Engineer: The binder covers a patch of helix and loop on DNA polymerase III subunit chi from a Gammaproteobacteria bacterium, where hydrophobic side chains lie beside acidic ones.

The target is: MLQTKFLSAGSSQKEALKYTCEIVSKIFLKDNNYPDVDKIDIRCESANEAEELNELLWTYPEDVLLPHNLTHKNPENVFVEIGYPGSAFGENDKKMLLNLNPDLPNQISEYLYYYQLVIADNSKLRERVATTWQECKSMGLSPSFIDN

The starting minibinder is: MERFEMRRNDDGTYDIIMIRDDGTSQTLTLDVTEIDDPDEIRELVREKAEEVLGDGDSPEVQFLVELVTTKIQKRRQ

Structure prediction before any mutation:
């Protein structure tokens, strides 16, 4: 059963990227508040956003050594793989999807967990995410919202 | 996969903490206080990783070496 959550990720893209780095790091370190997975696929809205996130993970958070790379590099042995629409993520039997794109991805059935990040300061993005929330419910998922 | 944290100590050394699936950990201390050259930092990290993990040349170790080196360089800026 795919577990679905919507997470408040701040009020700007910059805040959302930092939040993303923080939560994937907590998951990597097996924080009890997050699922236990072997891999996270991060779906950005664009190639530029994916590159920015990939660069940020080299230095932030300061105290976590998180193996990561961009999907188009066909990485092996990474915990975080970063892509955008059109990317083909690597196979893994115990992975989660972390979606920075406000639109529902085409293929979510391969994941154990689907987390949707929500940026609160942009009404257009909120409308797109509200549509994605309704699509999740119409698919029979039971999304819950976590305000941080 | 083993999990890795890094902490900077008050004396300028760095601890790399390897956390195993059973929750046990092992700490490796890097003394880079007199090393400015990134290539020397990489070599020190590789040597320590080989001592602990038994393989200094695997892709996983190579990526860890780059992560540690990059974070140390960023902090010095």
């Amino acid at each position: 059963m795919l577990q679905t959550k919507f997470l408040s990720a701040g009020s700007s893209q910059k805040e959302a990227l930092k939040y993303t780095c923080e939560i994937v790091s907590k998951i990597f370190l097996k924080d009890n508040n997050y699922p236990d997975v072997d891999k996270i696929d991060i779906r950005c809205e664009s190639a530029n956003e994916a590159e920015e996130l990939n660069e940020l993970l080299w230095t932030y958070p300061e105290d976590v050594l998180l193996p990561h790379n961009l999907t188009h590099k066909n990485p092996e042995n990474v915990f975080v793989e970063i892509g955008y629409p059109g990317s083909a993520f690597g196979e893994n039997d115990k992975k989660m999807l972390l979606n920075l794109n406000p639109d529902l991805p085409n293929q979510i059935s391969e994941y154990l967990y689907y987390y949707q990040l929500v940026i609160a300061d942009n009404s257009k993005l909120r409308e797109r995410v509200a549509t994605t929330w309704q699509e999740c419910k119409s698919m029979g998922l039971s999304p819950s919202f976590i305000d941080n | 996969m083993e999990r890795f944290e890094m902490r900077r100590n008050d004396d300028g050394t760095y601890d790399i903490i390897m956390i195993r699936d059973d929750g046990t950990s092992q700490t490796l201390t890097l003394d880079v206080t007199e090393i400015d050259d990134p290539d020397e930092i990489r070599e020190l990290v590789r040597e320590k990783a080989e001592e602990v993990l038994g393989d200094g040349d695997s892709p996983e170790v190579q990526f860890l070496v780059e992560l540690v080196t990059t974070k140390i360089q960023k902090r010095r800026q």

How do they meet?

Analyst: The binder's first strand pairs with a target loop, Phe4 and Met6 making backbone hydrogen bonds to target Leu65 and Asp63. Its second helix covers target Trp58 and Leu65. All structures and outcomes here are computed predictions, not experimental measurements.

Engineer: What does alanine in place of Asp21, in a binder loop, do?

Analyst: The variant ranks about the same, so the starting design remains the current lead. Asp21 only grazes target Lys30, and alanine has no lasting target contact, suggesting little is at stake here.

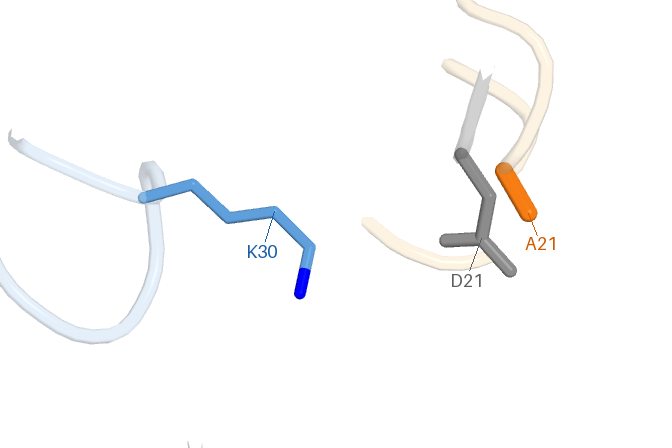
Alanine (orange) in place of binder Asp21 (gray), with target Lys30 in blue. Here and below, any dashes link polar atoms that lie close in one sampled model; the text goes by what most predictions agree on, which may be fewer bonds.

Engineer: And leucine in place of Thr70, on the second helix?

Analyst: Predicted binding is far weaker. Both side chains rest against target Trp58, so the contacts leave the drop unexplained.

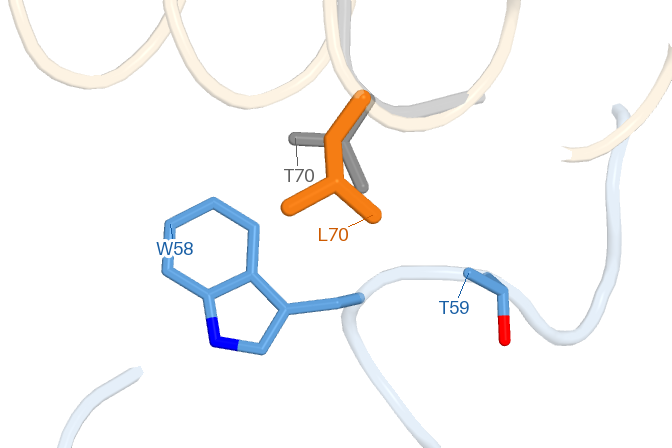
Leucine in place of binder Thr70, with target Trp58 and Thr59.

Engineer: What about aspartate in place of Glu5, on the first strand, with glutamate in place of Lys74, on the second helix?

Analyst: That ranks far worse. Glu5 originally touches target Leu29, and Lys74 target Thr59, but the variant cannot be placed reliably. Extra negative charge near an acidic surface may hurt, though neither swap is tested alone.

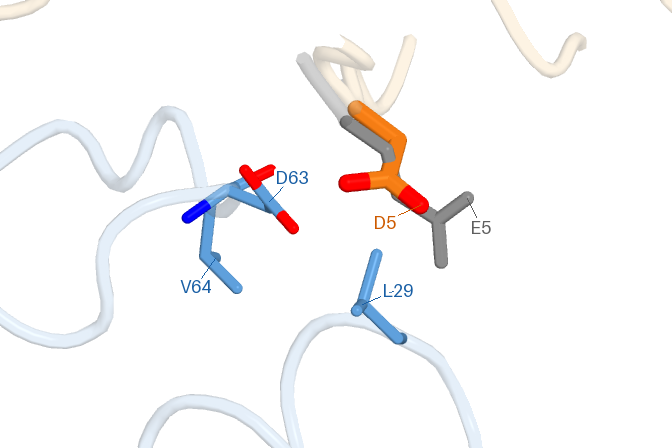
Aspartate in place of binder Glu5, with target Leu29, Asp63 and Val64.

Engineer: Isoleucine in place of Thr29, on the third strand, with aspartate in place of Glu60, on the second helix?

Analyst: This variant ranks far worse. Binder position 29 has no steady hold on the target either way, while the shorter aspartate only brushes target Asn77, which Glu60 lies against. So small a change hardly explains the result.

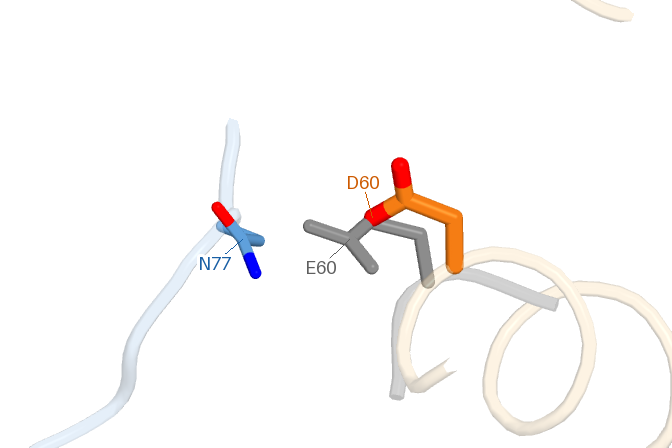
Aspartate in place of binder Glu60, with target Asn77.

Engineer: How does glutamate in place of Lys71, on the same helix, fare?

Analyst: Predicted binding is far weaker, with no dependable bound arrangement. Lys71 hydrogen-bonds to the backbone of target Pro61 and Val64 and leans on target Leu65. Glutamate cannot donate those bonds to backbone oxygens, and nearby acids probably repel it.

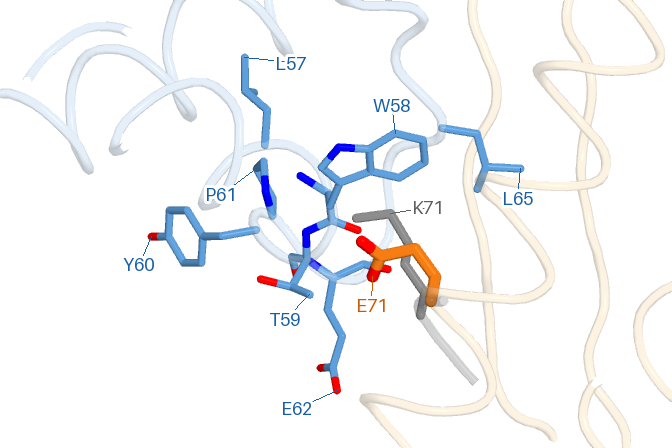
Glutamate in place of binder Lys71, laid onto the earlier design's pose, with target Trp58, Pro61, Glu62 and Leu65.

Engineer: What about arginine in place of both Glu60 and Thr70?

Analyst: The variant ranks better and becomes the current lead, carrying both swaps forward. Arg60 gives up the contact with target Asn77. Arg70 stays on target Trp58 and adds a salt bridge to target Glu55. Its long, positively tipped side chain plausibly suits both neighbours, although the gain belongs to the pair of swaps.

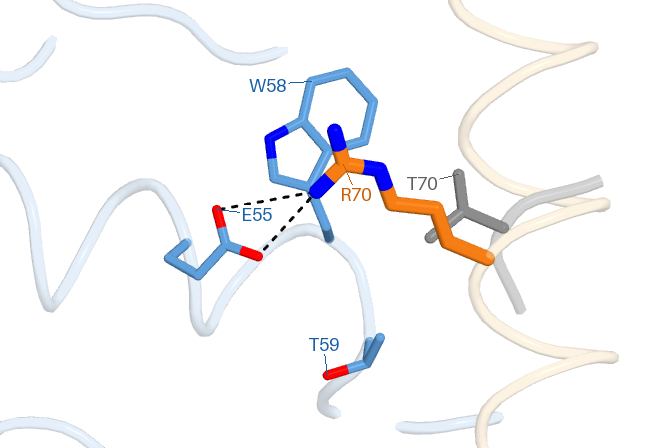
Arginine in place of binder Thr70, with target Glu55, Trp58 and Thr59.

Engineer: Asparagine in place of Met6, on the first strand, and histidine in place of Arg75, on the second helix?

Analyst: Together they rank worse. Asn6 keeps the strand pairing and adds a hydrogen bond to the backbone of target Glu62. His75, however, loses arginine's salt bridge to that glutamate. This may outweigh the gains, even with binder Arg8 now bridging to it.

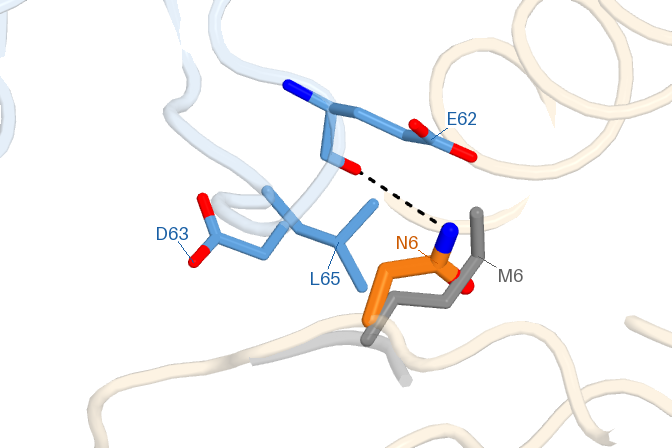
Asparagine in place of binder Met6, with target Glu62, Asp63 and Leu65.

Engineer: And lysine in place of the binder's Glu5?

Analyst: Predicted binding is stronger, making this the current lead. Either residue lies against target Leu29, and binder Phe63 regains a contact with target Pro67. The likely benefit is a positive charge replacing a negative one near target Asp63, although no salt bridge appears.

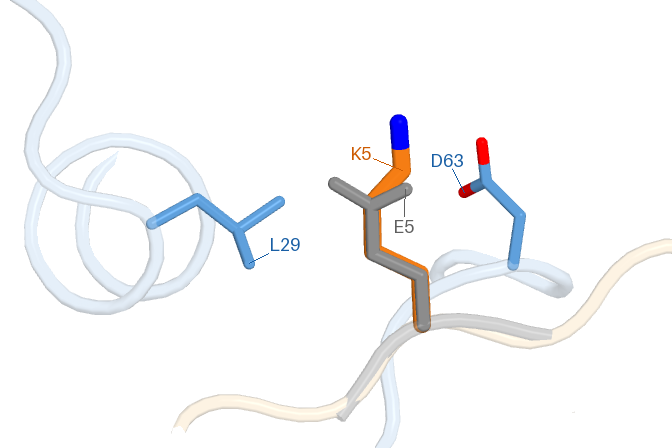
Lysine in place of binder Glu5, with target Leu29 and Asp63.

Engineer: What of glutamate in place of Lys5, plus threonine in place of Ile35 in a binder loop?

Analyst: It ranks worse. The contact with target Leu29 persists, and binder position 35 has no lasting target contact before or after. That fits a preference for positive charge at position 5, though Thr35 could contribute.

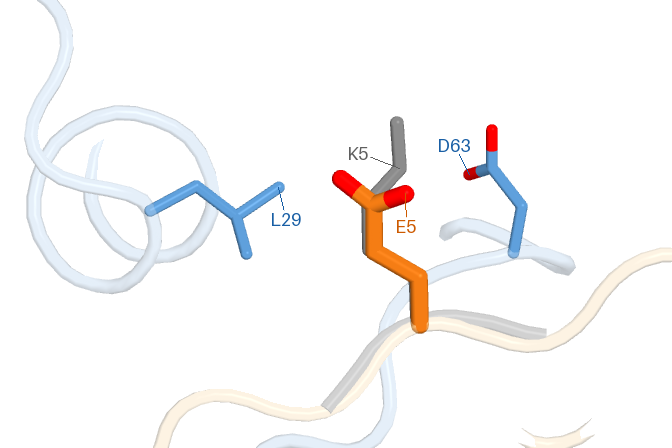
Glutamate in place of binder Lys5, with target Leu29 and Asp63.

Engineer: On the second helix, phenylalanine in place of Glu66 and methionine in place of Arg70?

Analyst: Predicted binding becomes far weaker. Met70 still meets target Trp58 but cannot form the salt bridge to target Glu55. Phe66 only skims that tryptophan, where glutamate rested against it, and binder Phe63 loses it too. The added hydrophobic groups apparently fit poorly, but their effects cannot be separated.

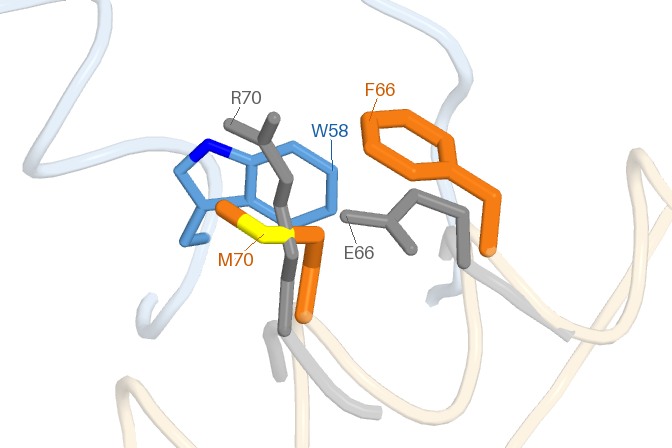
Methionine in place of binder Arg70 and phenylalanine in place of Glu66, with target Trp58 and the old binder laid onto the new pose.

Engineer: Leucine in place of both Phe63 and Arg75, along that helix?

Analyst: The ranking is essentially unchanged, and the current lead stays. Leu63 loses phenylalanine's contacts with target Trp58, Pro67 and Val78, while Leu75 trades the salt bridge for packing against target Thr59 and Glu62. Binder Met1 settles onto target Pro67, Asn77 and Val78, perhaps compensating.

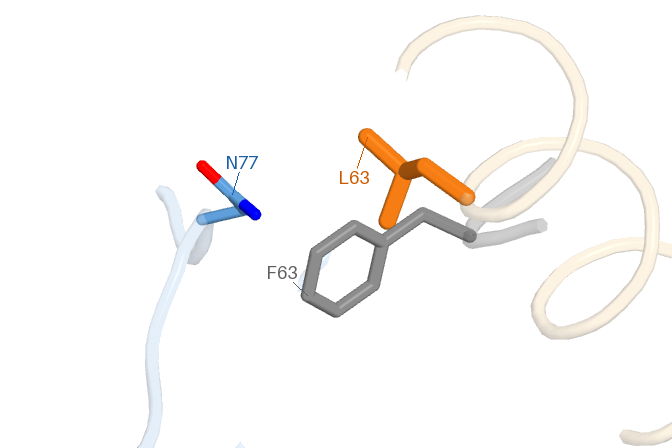
Leucine in place of binder Phe63, with target Asn77 and the old binder laid onto the new pose.

Engineer: How about arginine in place of the binder's Lys5?

Analyst: Predicted binding is about the same, so lysine stays. Arginine keeps both the contact with target Leu29 and the positive charge, suggesting either basic residue serves.

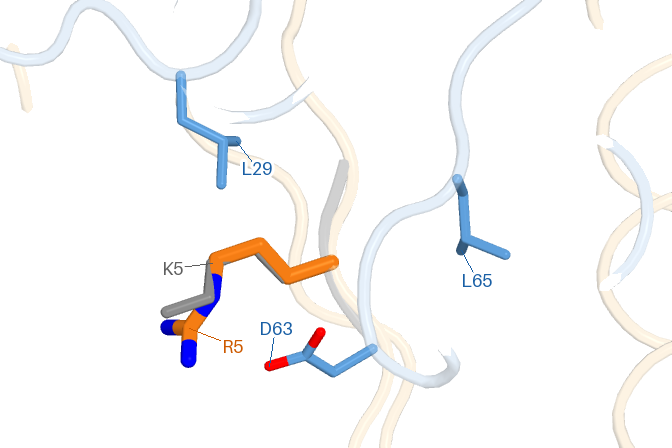
Arginine in place of binder Lys5, with target Leu29, Asp63 and Leu65.

Engineer: Tyrosine in place of Arg3, on the first strand, with glutamine in place of Arg75?

Analyst: That variant ranks far worse. Arg3 touches target Phe28 and hydrogen-bonds to its backbone, whereas tyrosine lies against target Leu29 and Lys30. Gln75 reaches target Glu62 with a hydrogen bond instead of a salt bridge. Losing positive charge at both sites may matter, since the double-leucine variant loses the same bonds without penalty.

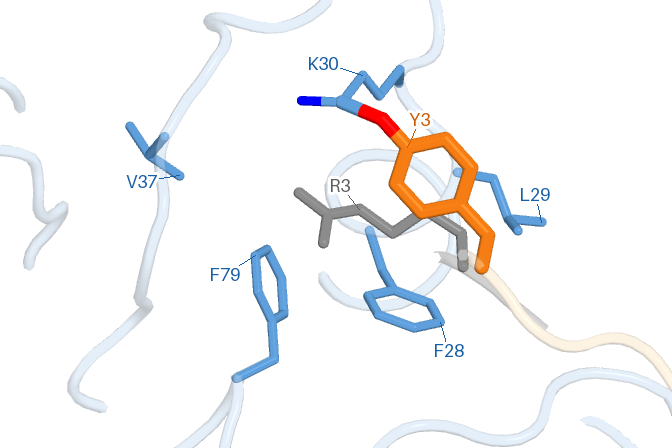
Tyrosine in place of binder Arg3, with target Phe28, Leu29 and Lys30.

Engineer: What does methionine in place of the binder's Glu66 do?

Analyst: It ranks worse. Both residues contact target Trp58. Elsewhere, binder Arg3 loses its hydrogen bond to target Phe28, but the contacts offer no clear cause.

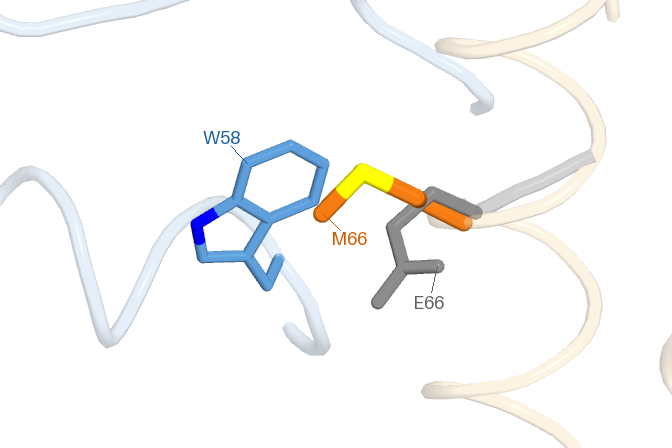
Methionine in place of binder Glu66, with target Trp58.

Engineer: And methionine in place of both Phe4 and Phe63 in the binder?

Analyst: Predicted binding is stronger, and both swaps enter the current lead. Met4 keeps the backbone pairing and packing with target Leu65 and also reaches target Pro67. Met63 holds target Trp58 and Pro67 but releases Val78. Binder Met1 gains target Phe28, Pro67 and Asn77, while binder Arg3 leaves Phe28 and the like charge of target Lys30. Flexible side chains may fit this surface more easily than rings, though neither swap earns the credit alone.

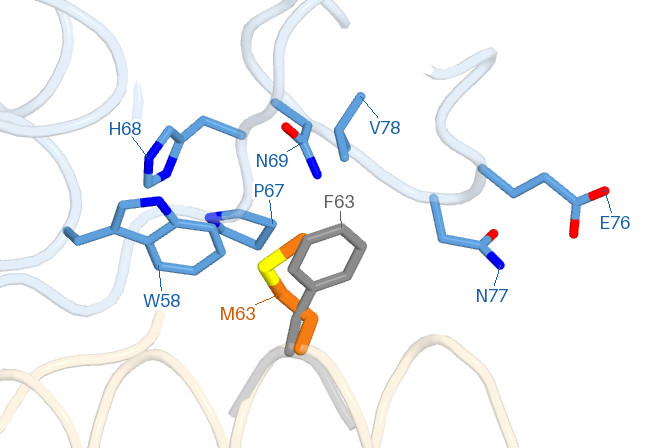
Methionine in place of binder Phe63, with target Trp58, Pro67 and Val78.

Engineer: Lysine in place of Arg70 and tryptophan in place of Lys71, on the second helix?

Analyst: The pair ranks worse. Lys70 stays on target Trp58 without bridging to target Glu55, which binder Lys74 takes up. Lys71 in the current lead bonds to the backbone of target Trp58, Pro61 and Val64; tryptophan keeps only the bond to Val64. Its bulk may also be why binder Met63 and Glu66 lose target Trp58.

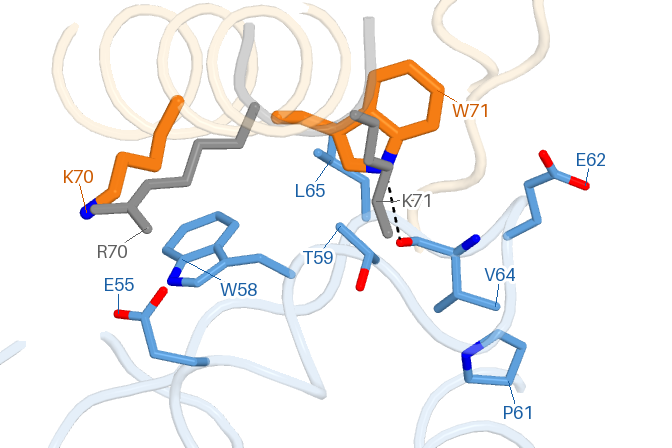
Tryptophan in place of binder Lys71 and lysine in place of Arg70, with target Glu55, Trp58, Pro61 and Val64.

Engineer: What about lysine in place of Glu2, in a binder loop, with phenylalanine in place of Lys71?

Analyst: Predicted binding is far weaker. Binder position 2 merely grazes target Phe28 either way. Phe71 lies against target Trp58, Leu65 and Leu66 but cannot supply lysine's hydrogen bonds. That is the likelier cause, consistent with the other swaps there, though it is not isolated.

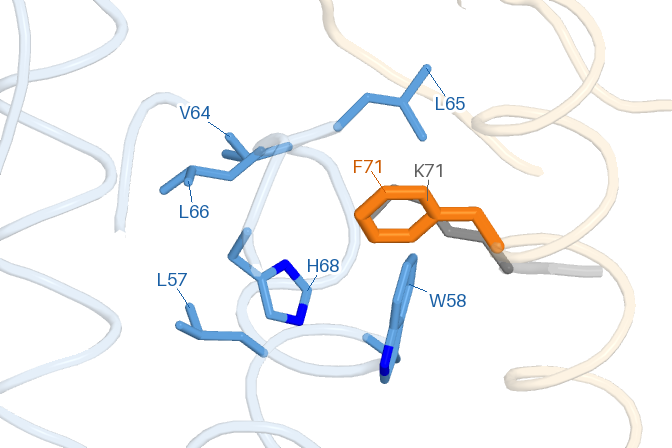
Phenylalanine in place of binder Lys71, with target Trp58, Leu65 and Leu66 and the old binder laid onto the new pose.

Engineer: Which design comes out best overall?

Analyst: The one carrying Met4, Lys5, Arg60, Met63 and Arg70. It ranks far better than the start, and its interface is predicted with confidence.

Its sequence is: MERMKMRRNDDGTYDIIMIRDDGTSQTLTLDVTEIDDPDEIRELVREKAEEVLGDGDSPRVQMLVELVTRKIQKRRQ

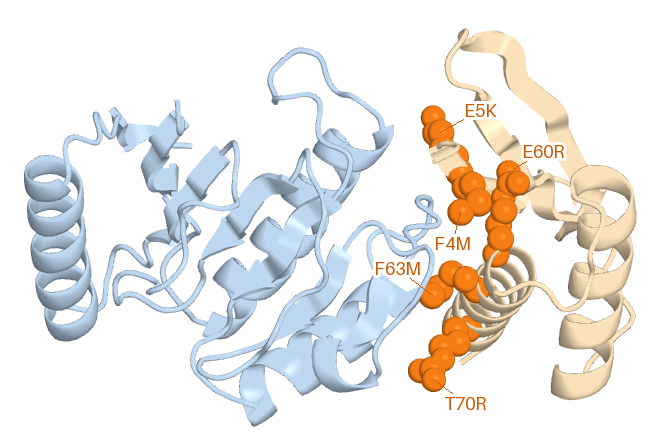
The whole final complex, with the target pale blue, the binder pale orange and side chains that differ from the start as orange spheres.

Engineer: So what does this target want from a binder?

Analyst: The predictions favor a strand whose positions 4 and 6 pair with the backbone of target Leu65 and Asp63. Hydrophobic side chains at binder positions 4, 6, 16, 67 and 68 surround that leucine, while positions 63, 66, 67 and 70 cover target Trp58. Methionines at 4 and 63 are favored together, both reaching target Pro67.

Around this core, they favor well-placed positive charge on the binder: lysine at 71 to donate hydrogen bonds to the target backbone, lysine or arginine at 5, and arginine at 70, introduced alongside Arg60, to span target Trp58 and Glu55. Binder Arg75 pairs with target Glu62, though one variant does as well without it.

They disfavor acidic residues at binder positions 5 and 71 and, with less certainty, aromatic rings at 71. Variants with hydrophobic replacements at 66 or 70 all rank lower, so sitting beside the target's tryptophan is not reason enough to make a side chain greasier.